# A nanobody meets a bacterial response regulator

The starting design is a nanobody with no reliably predicted position on its target, a bacterial response regulator (possibly just one domain of it). Every structure and effect described here is computed, and none comes from a measurement.

Target sequence: MLQILLIEDEQRIAELIKRGLEEQGYAVTVAFDGLTGKKLAIGNQYDIIITDIILPSINGIDLCKQIRNVKPDVPINVVCF

Starting nanobody: QVQLVETGGGLVQPGGSLRLSCAASGFISINIFMGWARQVPGKGLEWVSYINYGGDADYQDSVKGRFTISRDNAKSTVYLQMNSLKPEDTAVYYCATLAVDKSTGRVYFSWGQGTQVTVSS

Structure prediction before any mutation:
């Protein structure tokens, strides 16, 4: 089962995305801010990381760079809502 | 990659209605989410409504009760029925999709070029 980390500060959107991905057979963990998302991304193994480009305190592009510095092979997708 | 084509924008009077359509095309993808965001003059980009593959939908509070999102999975098309339009709904409306290629596990985000909606007396 593919493991997805979803980093999205808008709770209602995050819940809709999570439910939609779970219906397709993915396991989804949600982080509601970039710091929590970074800690989860570094401390756990995910097959896909999806992040909003606009997050409180850090943009998703910079977050992607920080995660890639530790885990260069994880696909990271930047999603703007 | 997914390509998005938006239609249905235009000029209407307050209280009027418009129906936006957005057809998505691409190979080997399942559109997990489809939806709409808008760029309101003087504000940033804001979400309007999204609908997942199974038909669960949500709406920004300011449009709830006036806007209805729906999708046709066979046509990979999302619709936004906009009723009781107000001048503050004036914006460029962008269609967006989050698609997954289940064979590779890759996720794709795409959006269109936008369609103008103007609500003015």

Numbering runs sequentially along each chain, without an antibody scheme. Target residues are always marked as such; all others belong to the binder, whose variable loops are CDR1, CDR2 and CDR3. Each variant is made from the incumbent, the best design so far, and compared with it.

## The three loops

Is the binder predicted to become less sticky with F33W/D56I/D58N, which alters one CDR1 and two CDR2 residues that have no assignable contacts? Yes, less sticky. The variant enlarges a ring and removes two negative charges, but it too lacks a dependable pose, so contacts cannot explain the loss.

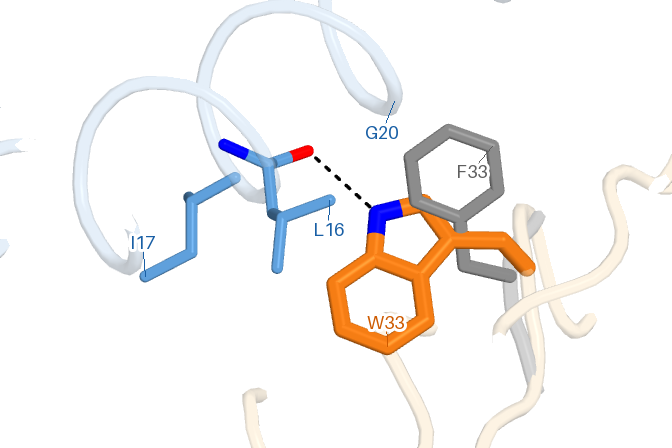
F33W near target L16, I17 and G20, with the old binder laid onto the new pose, the old side chain gray, the new one orange and target residues blue. Each close-up shows one of several predicted models, with close polar atoms joined by dashes; the discussion ignores those that don't recur across predictions.

Does F33G/G105L/V107L, at CDR1 and CDR3 positions whose partners are equally uncertain, reduce the predicted hold on the target? Yes, the hold is reduced. Removing the ring and adding two leucines leaves the binder's placement unresolved and the cause unknown. The starting design remains the incumbent.

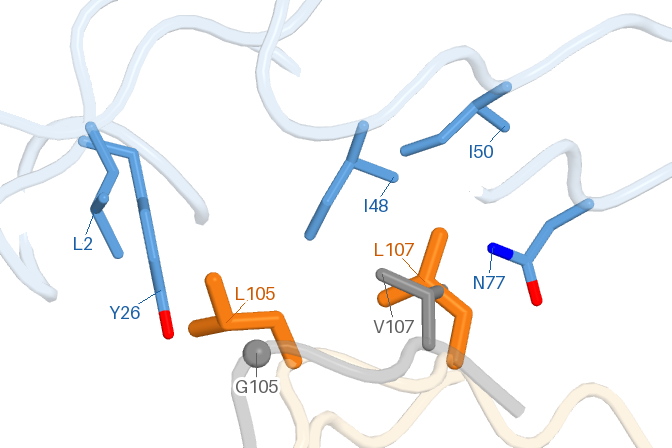
V107L and G105L with target L2, Y26, I48, I50 and N77.

A57S/G105S/V107I changes one residue in CDR2 and two in CDR3, again without known partners. Is it predicted to bind more strongly or more weakly? More strongly, and it becomes the incumbent.

A definite pose now emerges. I107 rests against target I50 and N77, on the strands, while S105 grazes target L2 and I48, and S57 brushes target L16. The mutations arrive together, so none can claim the gain alone.

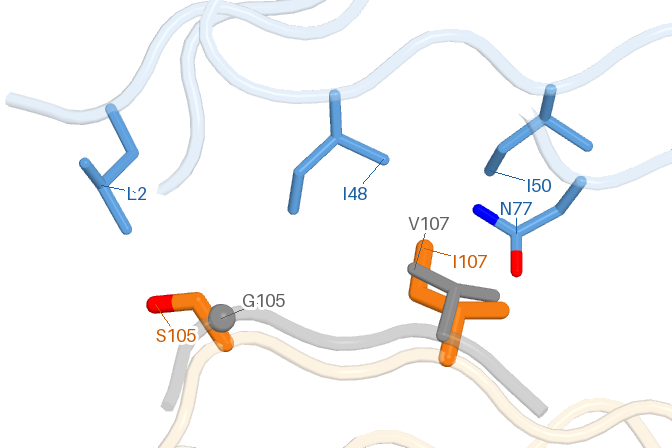
V107I and G105S with target L2, I48, I50 and N77.

F33 lies against target L16, I17 and F81, and V100 in CDR3 meets target Y26. Can you make F33L/V100I without expecting to lose binding? Yes, binding is predicted to improve, and both mutations are carried forward.

The new residues keep the same partners, and L98 now reaches target I17. A smaller, more flexible leucine may let this hydrophobic patch fit more closely, or isoleucine may cover the tyrosine better.

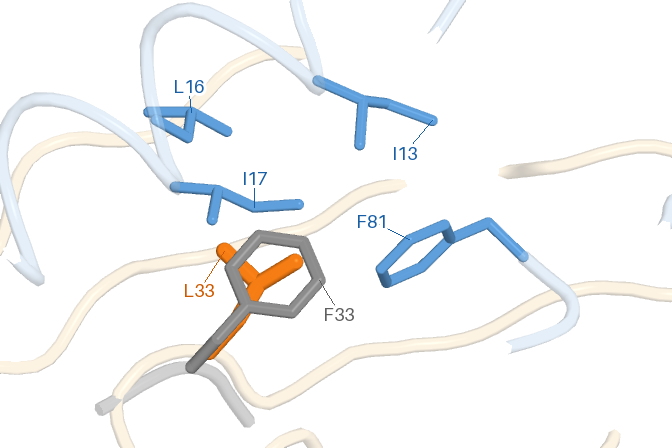
F33L with target I13, L16, I17 and F81.

## The hydrophobic center and its polar rim

Y50 in CDR2 contacts target I13. In CDR3, S105 hydrogen-bonds to target Y26, and F109 covers target V79, C80 and F81. Does Y50I/S105V/F109K make the modelled binder less sticky? Yes, far less.

I50 touches target I13, L16 and I54. V105 trades the bond to target Y26 for contact with target L2 and I48 and a backbone hydrogen bond to target N77. K109 keeps target F81 and bonds to the backbone of target I53. Other contacts shift too, with L33 leaving target L16 and L98 leaving target I17. The new contacts apparently cannot make up for a disturbed hydrophobic center.

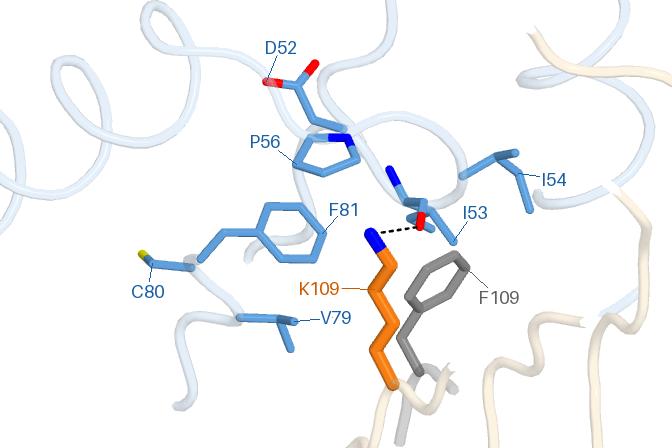
F109K with target I53, I54, V79, C80 and F81.

Does Y50E/S105I, replacing those same partners of target I13 and Y26, loosen the predicted hold? Yes, greatly, and the binder no longer has a trustworthy pose. Glutamate is probably costly to bury beside a hydrophobic residue, and the isoleucine side chain cannot make serine's hydrogen bond. Either could contribute.

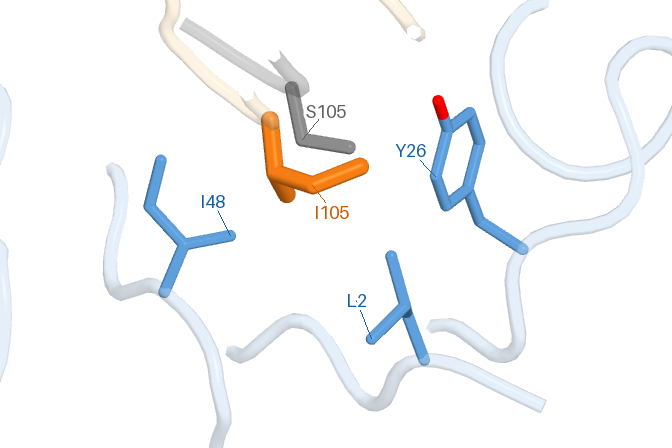
S105I with target L2, Y26 and I48.

S105R/I107R/F109Y rewrites the CDR3 stretch that meets target Y26, I50, N77 and V79 through F81. Is it a stronger or weaker binder in the prediction? Much weaker, with no settled position on the target. Two long, charged arginines plausibly suit this mostly nonpolar surface poorly, though the added hydroxyl at 109 may share the blame.

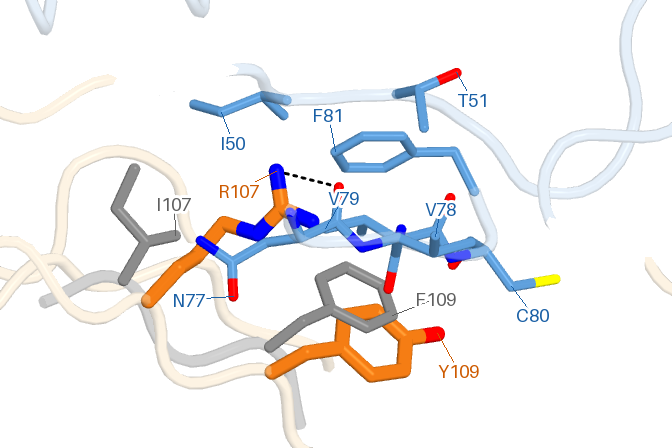
I107R and F109Y with target I50, N77, V79, C80 and F81.

G54 in CDR2 only skims target E23. Can you make G54K without expecting a loss? No, predicted binding drops.

The lysine lies against target E23 but forms no salt bridge, and L98 gains contact with target I53. Opposite charges need not pair just because they are close, and the loop may depend on glycine's backbone freedom.

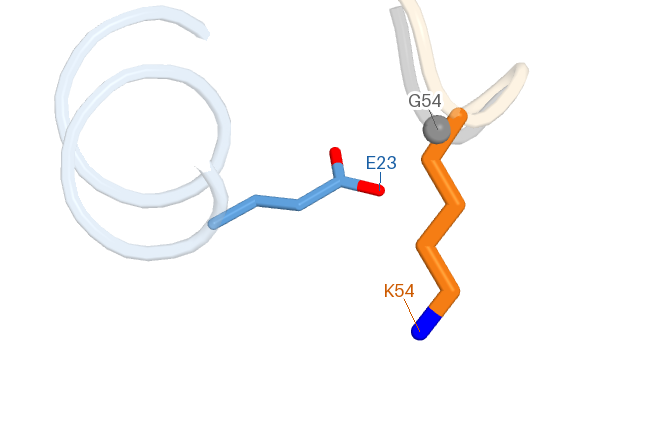
G54K beside target E23.

In CDR2, N52 hydrogen-bonds to the backbone of target L16, S57 lightly touches that residue, and D58 leans on target R12. Is N52E/S57Y/D58W predicted to be less sticky? Yes, by a wide margin.

E52 loses the hydrogen bond and sits near the like charge of target E23, while Y57 makes only glancing contacts. W58 meets target R12 and I13, but framework residue W47 parts from target E10 and R12, and the Y59 backbone loses its bond to target R12. Repulsion and lost polar contacts are both likely costs.

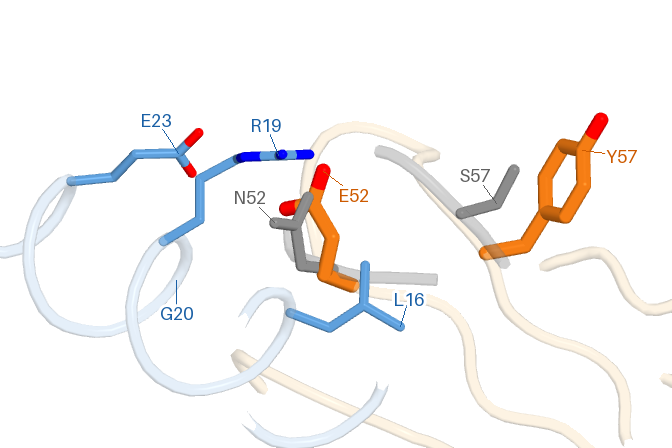
N52E and S57Y with target L16, R19, G20 and E23.

L98 touches target I17, and I100 touches target Y26. Does L98W/I100V reduce the computed hold? Yes, sharply.

W98 reaches target I17, I50, V79 and F81, and V100 stays on target Y26, so the contacts alone do not explain the loss. Tryptophan may crowd the center, and the return to valine may undo part of the earlier gain.

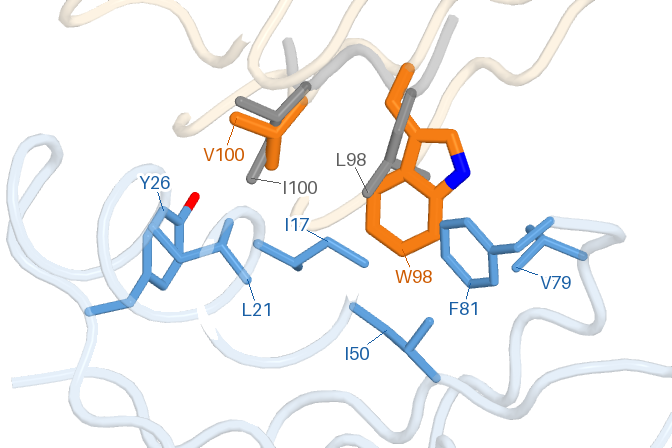
L98W and I100V with target I17, Y26, I50, V79 and F81.

L33 sits against target L16, I17 and F81, while D58 and the Y59 backbone engage target R12. Is L33W/D58K/Y59P predicted to be stronger or weaker than the incumbent? Far weaker, and its placement becomes uncertain.

Each mutation is a suspect. Tryptophan adds bulk, lysine brings a positive charge toward an arginine, and proline constrains the backbone and removes its amide hydrogen.

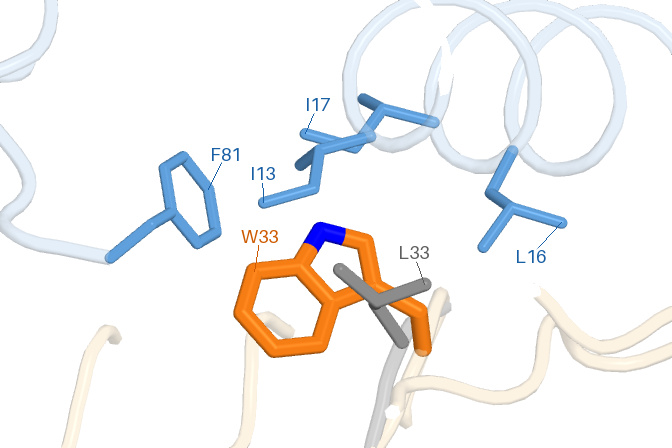
L33W with target I13, L16, I17 and F81, the variant laid onto the earlier design's pose.

Y50 rests on target I13, whereas Y53 and S57 just reach target Q24 and L16, respectively. Can you make Y50F/Y53F/S57Y and expect to keep binding? Yes, predicted binding holds about steady, and the incumbent stays.

F50 keeps target I13 and, along with framework residue W111, picks up target I54. The other two positions remain peripheral. This suggests that the hydroxyl of Y50 is dispensable.

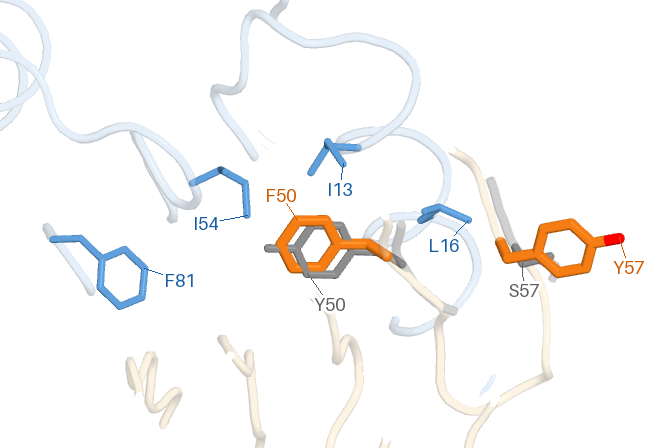
Y50F and S57Y with target I13, L16, I54 and F81.

Does Y50R alone, replacing the ring beside target I13, make the binder less sticky in the prediction? Yes, much less.

R50 still touches target I13 and forms a salt bridge with target E10, but it also approaches the positive charge of target R12. W47 loses target E10, R12 and I13 and meets target F81 instead. One salt bridge seems poor compensation for the missing ring, the repulsion and the rearranged framework contacts.

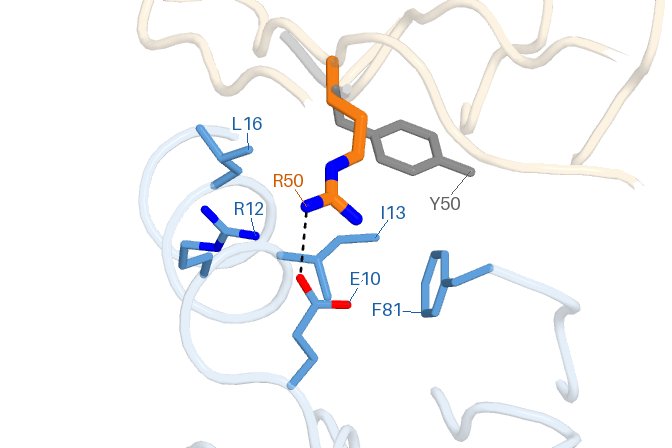
Y50R with target E10, R12, I13, L16 and F81.

## The flank of CDR1

I28 has no consistent contact with the target. Does I28T reduce the predicted hold? No, the hold becomes firmer, and this variant is the new incumbent.

T28 makes no lasting contact either, although S105 now nestles against target Y26 as well as hydrogen-bonding to it. The contacts offer little explanation; a more polar residue here may act indirectly, through the shape of the loops.

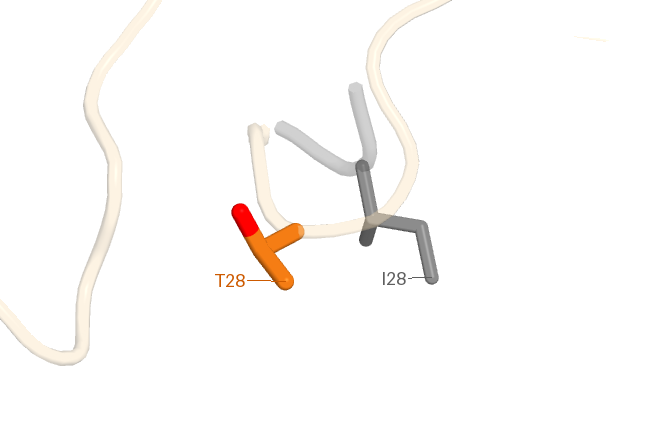
I28T, with no target residue close enough to be drawn.

## CDR2 at the helix and CDR3 at the strands

In this incumbent, Y50 contacts target I13 and F81, N52 lies against target L16 and bonds to its backbone, and Y53 grazes target Q24. Is Y50V/N52I/Y53R computed to be stronger or weaker? Much weaker.

V50 only brushes target L16 and I54, and R53 stays marginal. I52 spreads over target L16, R19 and G20 without the hydrogen bond. Despite gains that include a salt bridge from D58 to target R12, L33 loses target L16 and F81, suggesting a poorer fit at the center.

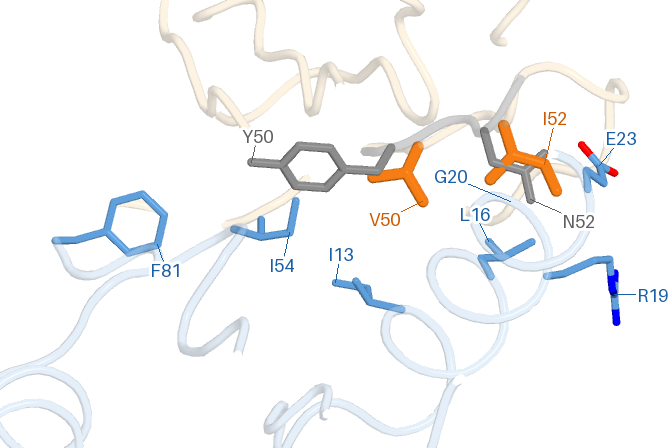
N52I and Y50V with target I13, L16, R19, G20, I54 and F81.

Y50S/S105I replaces the ring on target I13 and F81 and the serine bonded to target Y26. Can you make it without expecting to lose binding? No, predicted binding falls steeply.

S50 scarcely reaches target L16, I105 turns to target L2 and I48, and L33 and K102 lose target F81 and Q24, respectively. A gap where the ring stood and the missing hydrogen bond are both plausible causes.

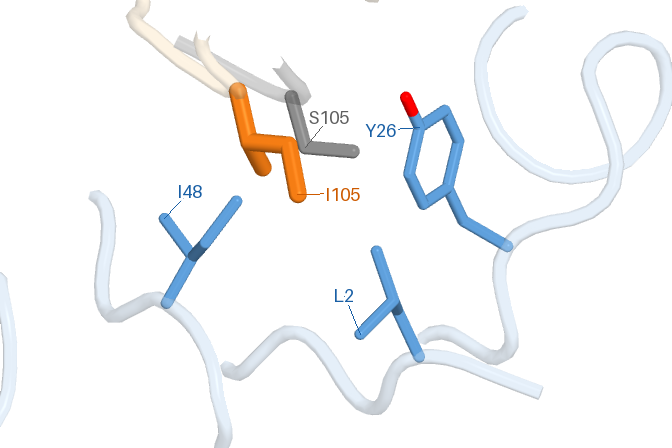
S105I with target L2, Y26 and I48.

D58 lies alongside target R12. Is the binder predicted to become less sticky with D58L? Yes, less sticky.

Leucine touches target R12 and I13, but the Y59 backbone bond to target R12 disappears, as does the contact between W47 and target E10. Aspartate probably helps organize this charged edge in a way that a greasy side chain cannot.

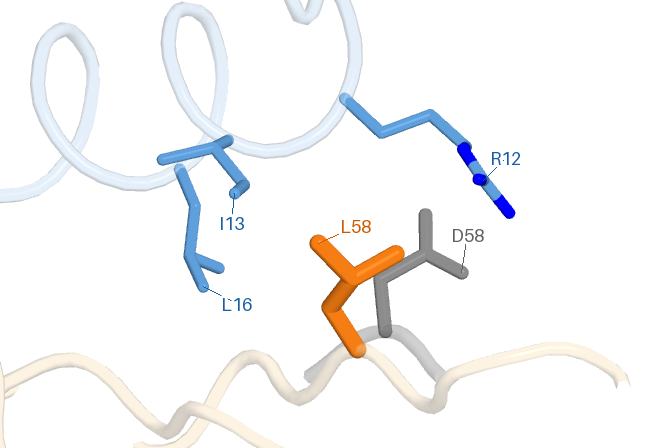
D58L with target R12, I13 and L16.

Y53 and S57 make only faint contact with target Q24 and L16, respectively. Does Y53K/S57K reduce the modelled hold? No, it is essentially unaffected, and the incumbent stays.

Both lysines keep those faint contacts, though S105 sits less snugly against target Y26. The two positions probably face enough solvent to accommodate a charge.

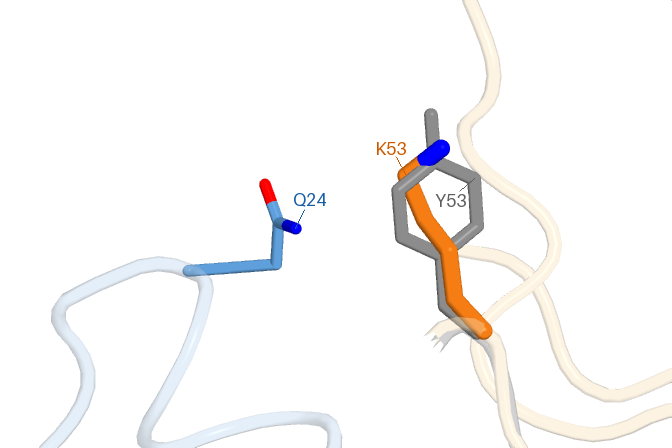
Y53K beside target Q24.

I107 rests against target I50 and N77. Is I107V, a return to the starting residue, predicted to be stronger or weaker? Neither: it is about on par, and is not carried forward.

Valine keeps both partners, so the extra methyl group appears unimportant here. That hints that one or both serines mattered in the gain from A57S/G105S/V107I, although the surrounding sequence has since changed.

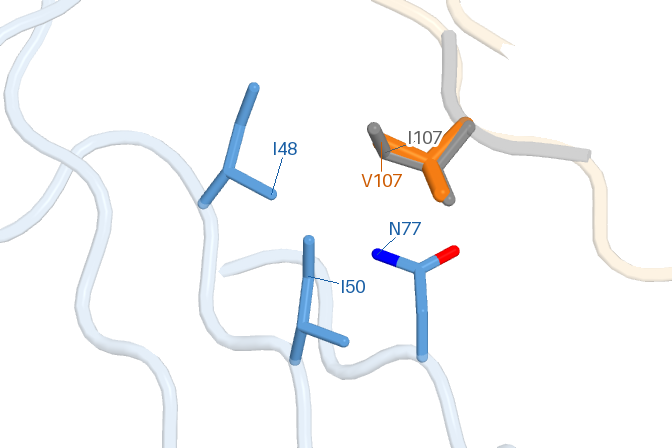
I107V with target I48, I50 and N77.

## The whole interface

The best design overall carries I28T/F33L/A57S/V100I/G105S/V107I. It is predicted to bind far better than the starting design, with a well-defined interface.

Final nanobody: QVQLVETGGGLVQPGGSLRLSCAASGFTSINILMGWARQVPGKGLEWVSYINYGGDSDYQDSVKGRFTISRDNAKSTVYLQMNSLKPEDTAVYYCATLAIDKSTSRIYFSWGQGTQVTVSS

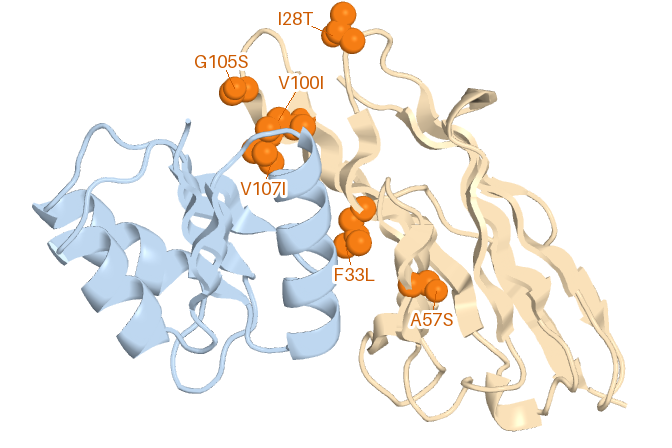
The final complex, with the target pale blue, the binder pale orange and the side chains that differ from the start as orange spheres.

The predictions favor closely fitted hydrophobic side chains over target I13, L16, I17 and F81, supplied by leucines at 33 and 98 and an aromatic ring at 50. Tyrosine and phenylalanine both serve at 50, whereas every variant without a ring there fares far worse, though only Y50R isolates the position. CDR3 extends the nonpolar cover, with I100 on target Y26, isoleucine or valine at 107 on target I50 and N77, and F109 on target V79 through F81.

Around that center, they favor small polar residues: N52 bonding to the backbone of target L16, S105 bonding to target Y26, and D58 beside target R12. That arginine also engages W47, the Y59 backbone and, through a salt bridge, D61. Glycine is preferred to lysine at 54, and threonine to isoleucine at 28, while 53 and 57 tolerate aromatic or charged replacements.

The predictions argue against placing charge on the hydrophobic patch, putting tryptophan at 33 or 98, enlarging 105, or disturbing the residues around target R12, although much of that evidence comes from combined mutations. On this target, they favor preserving the central fit and its surrounding hydrogen bonds over adding contacts at their expense.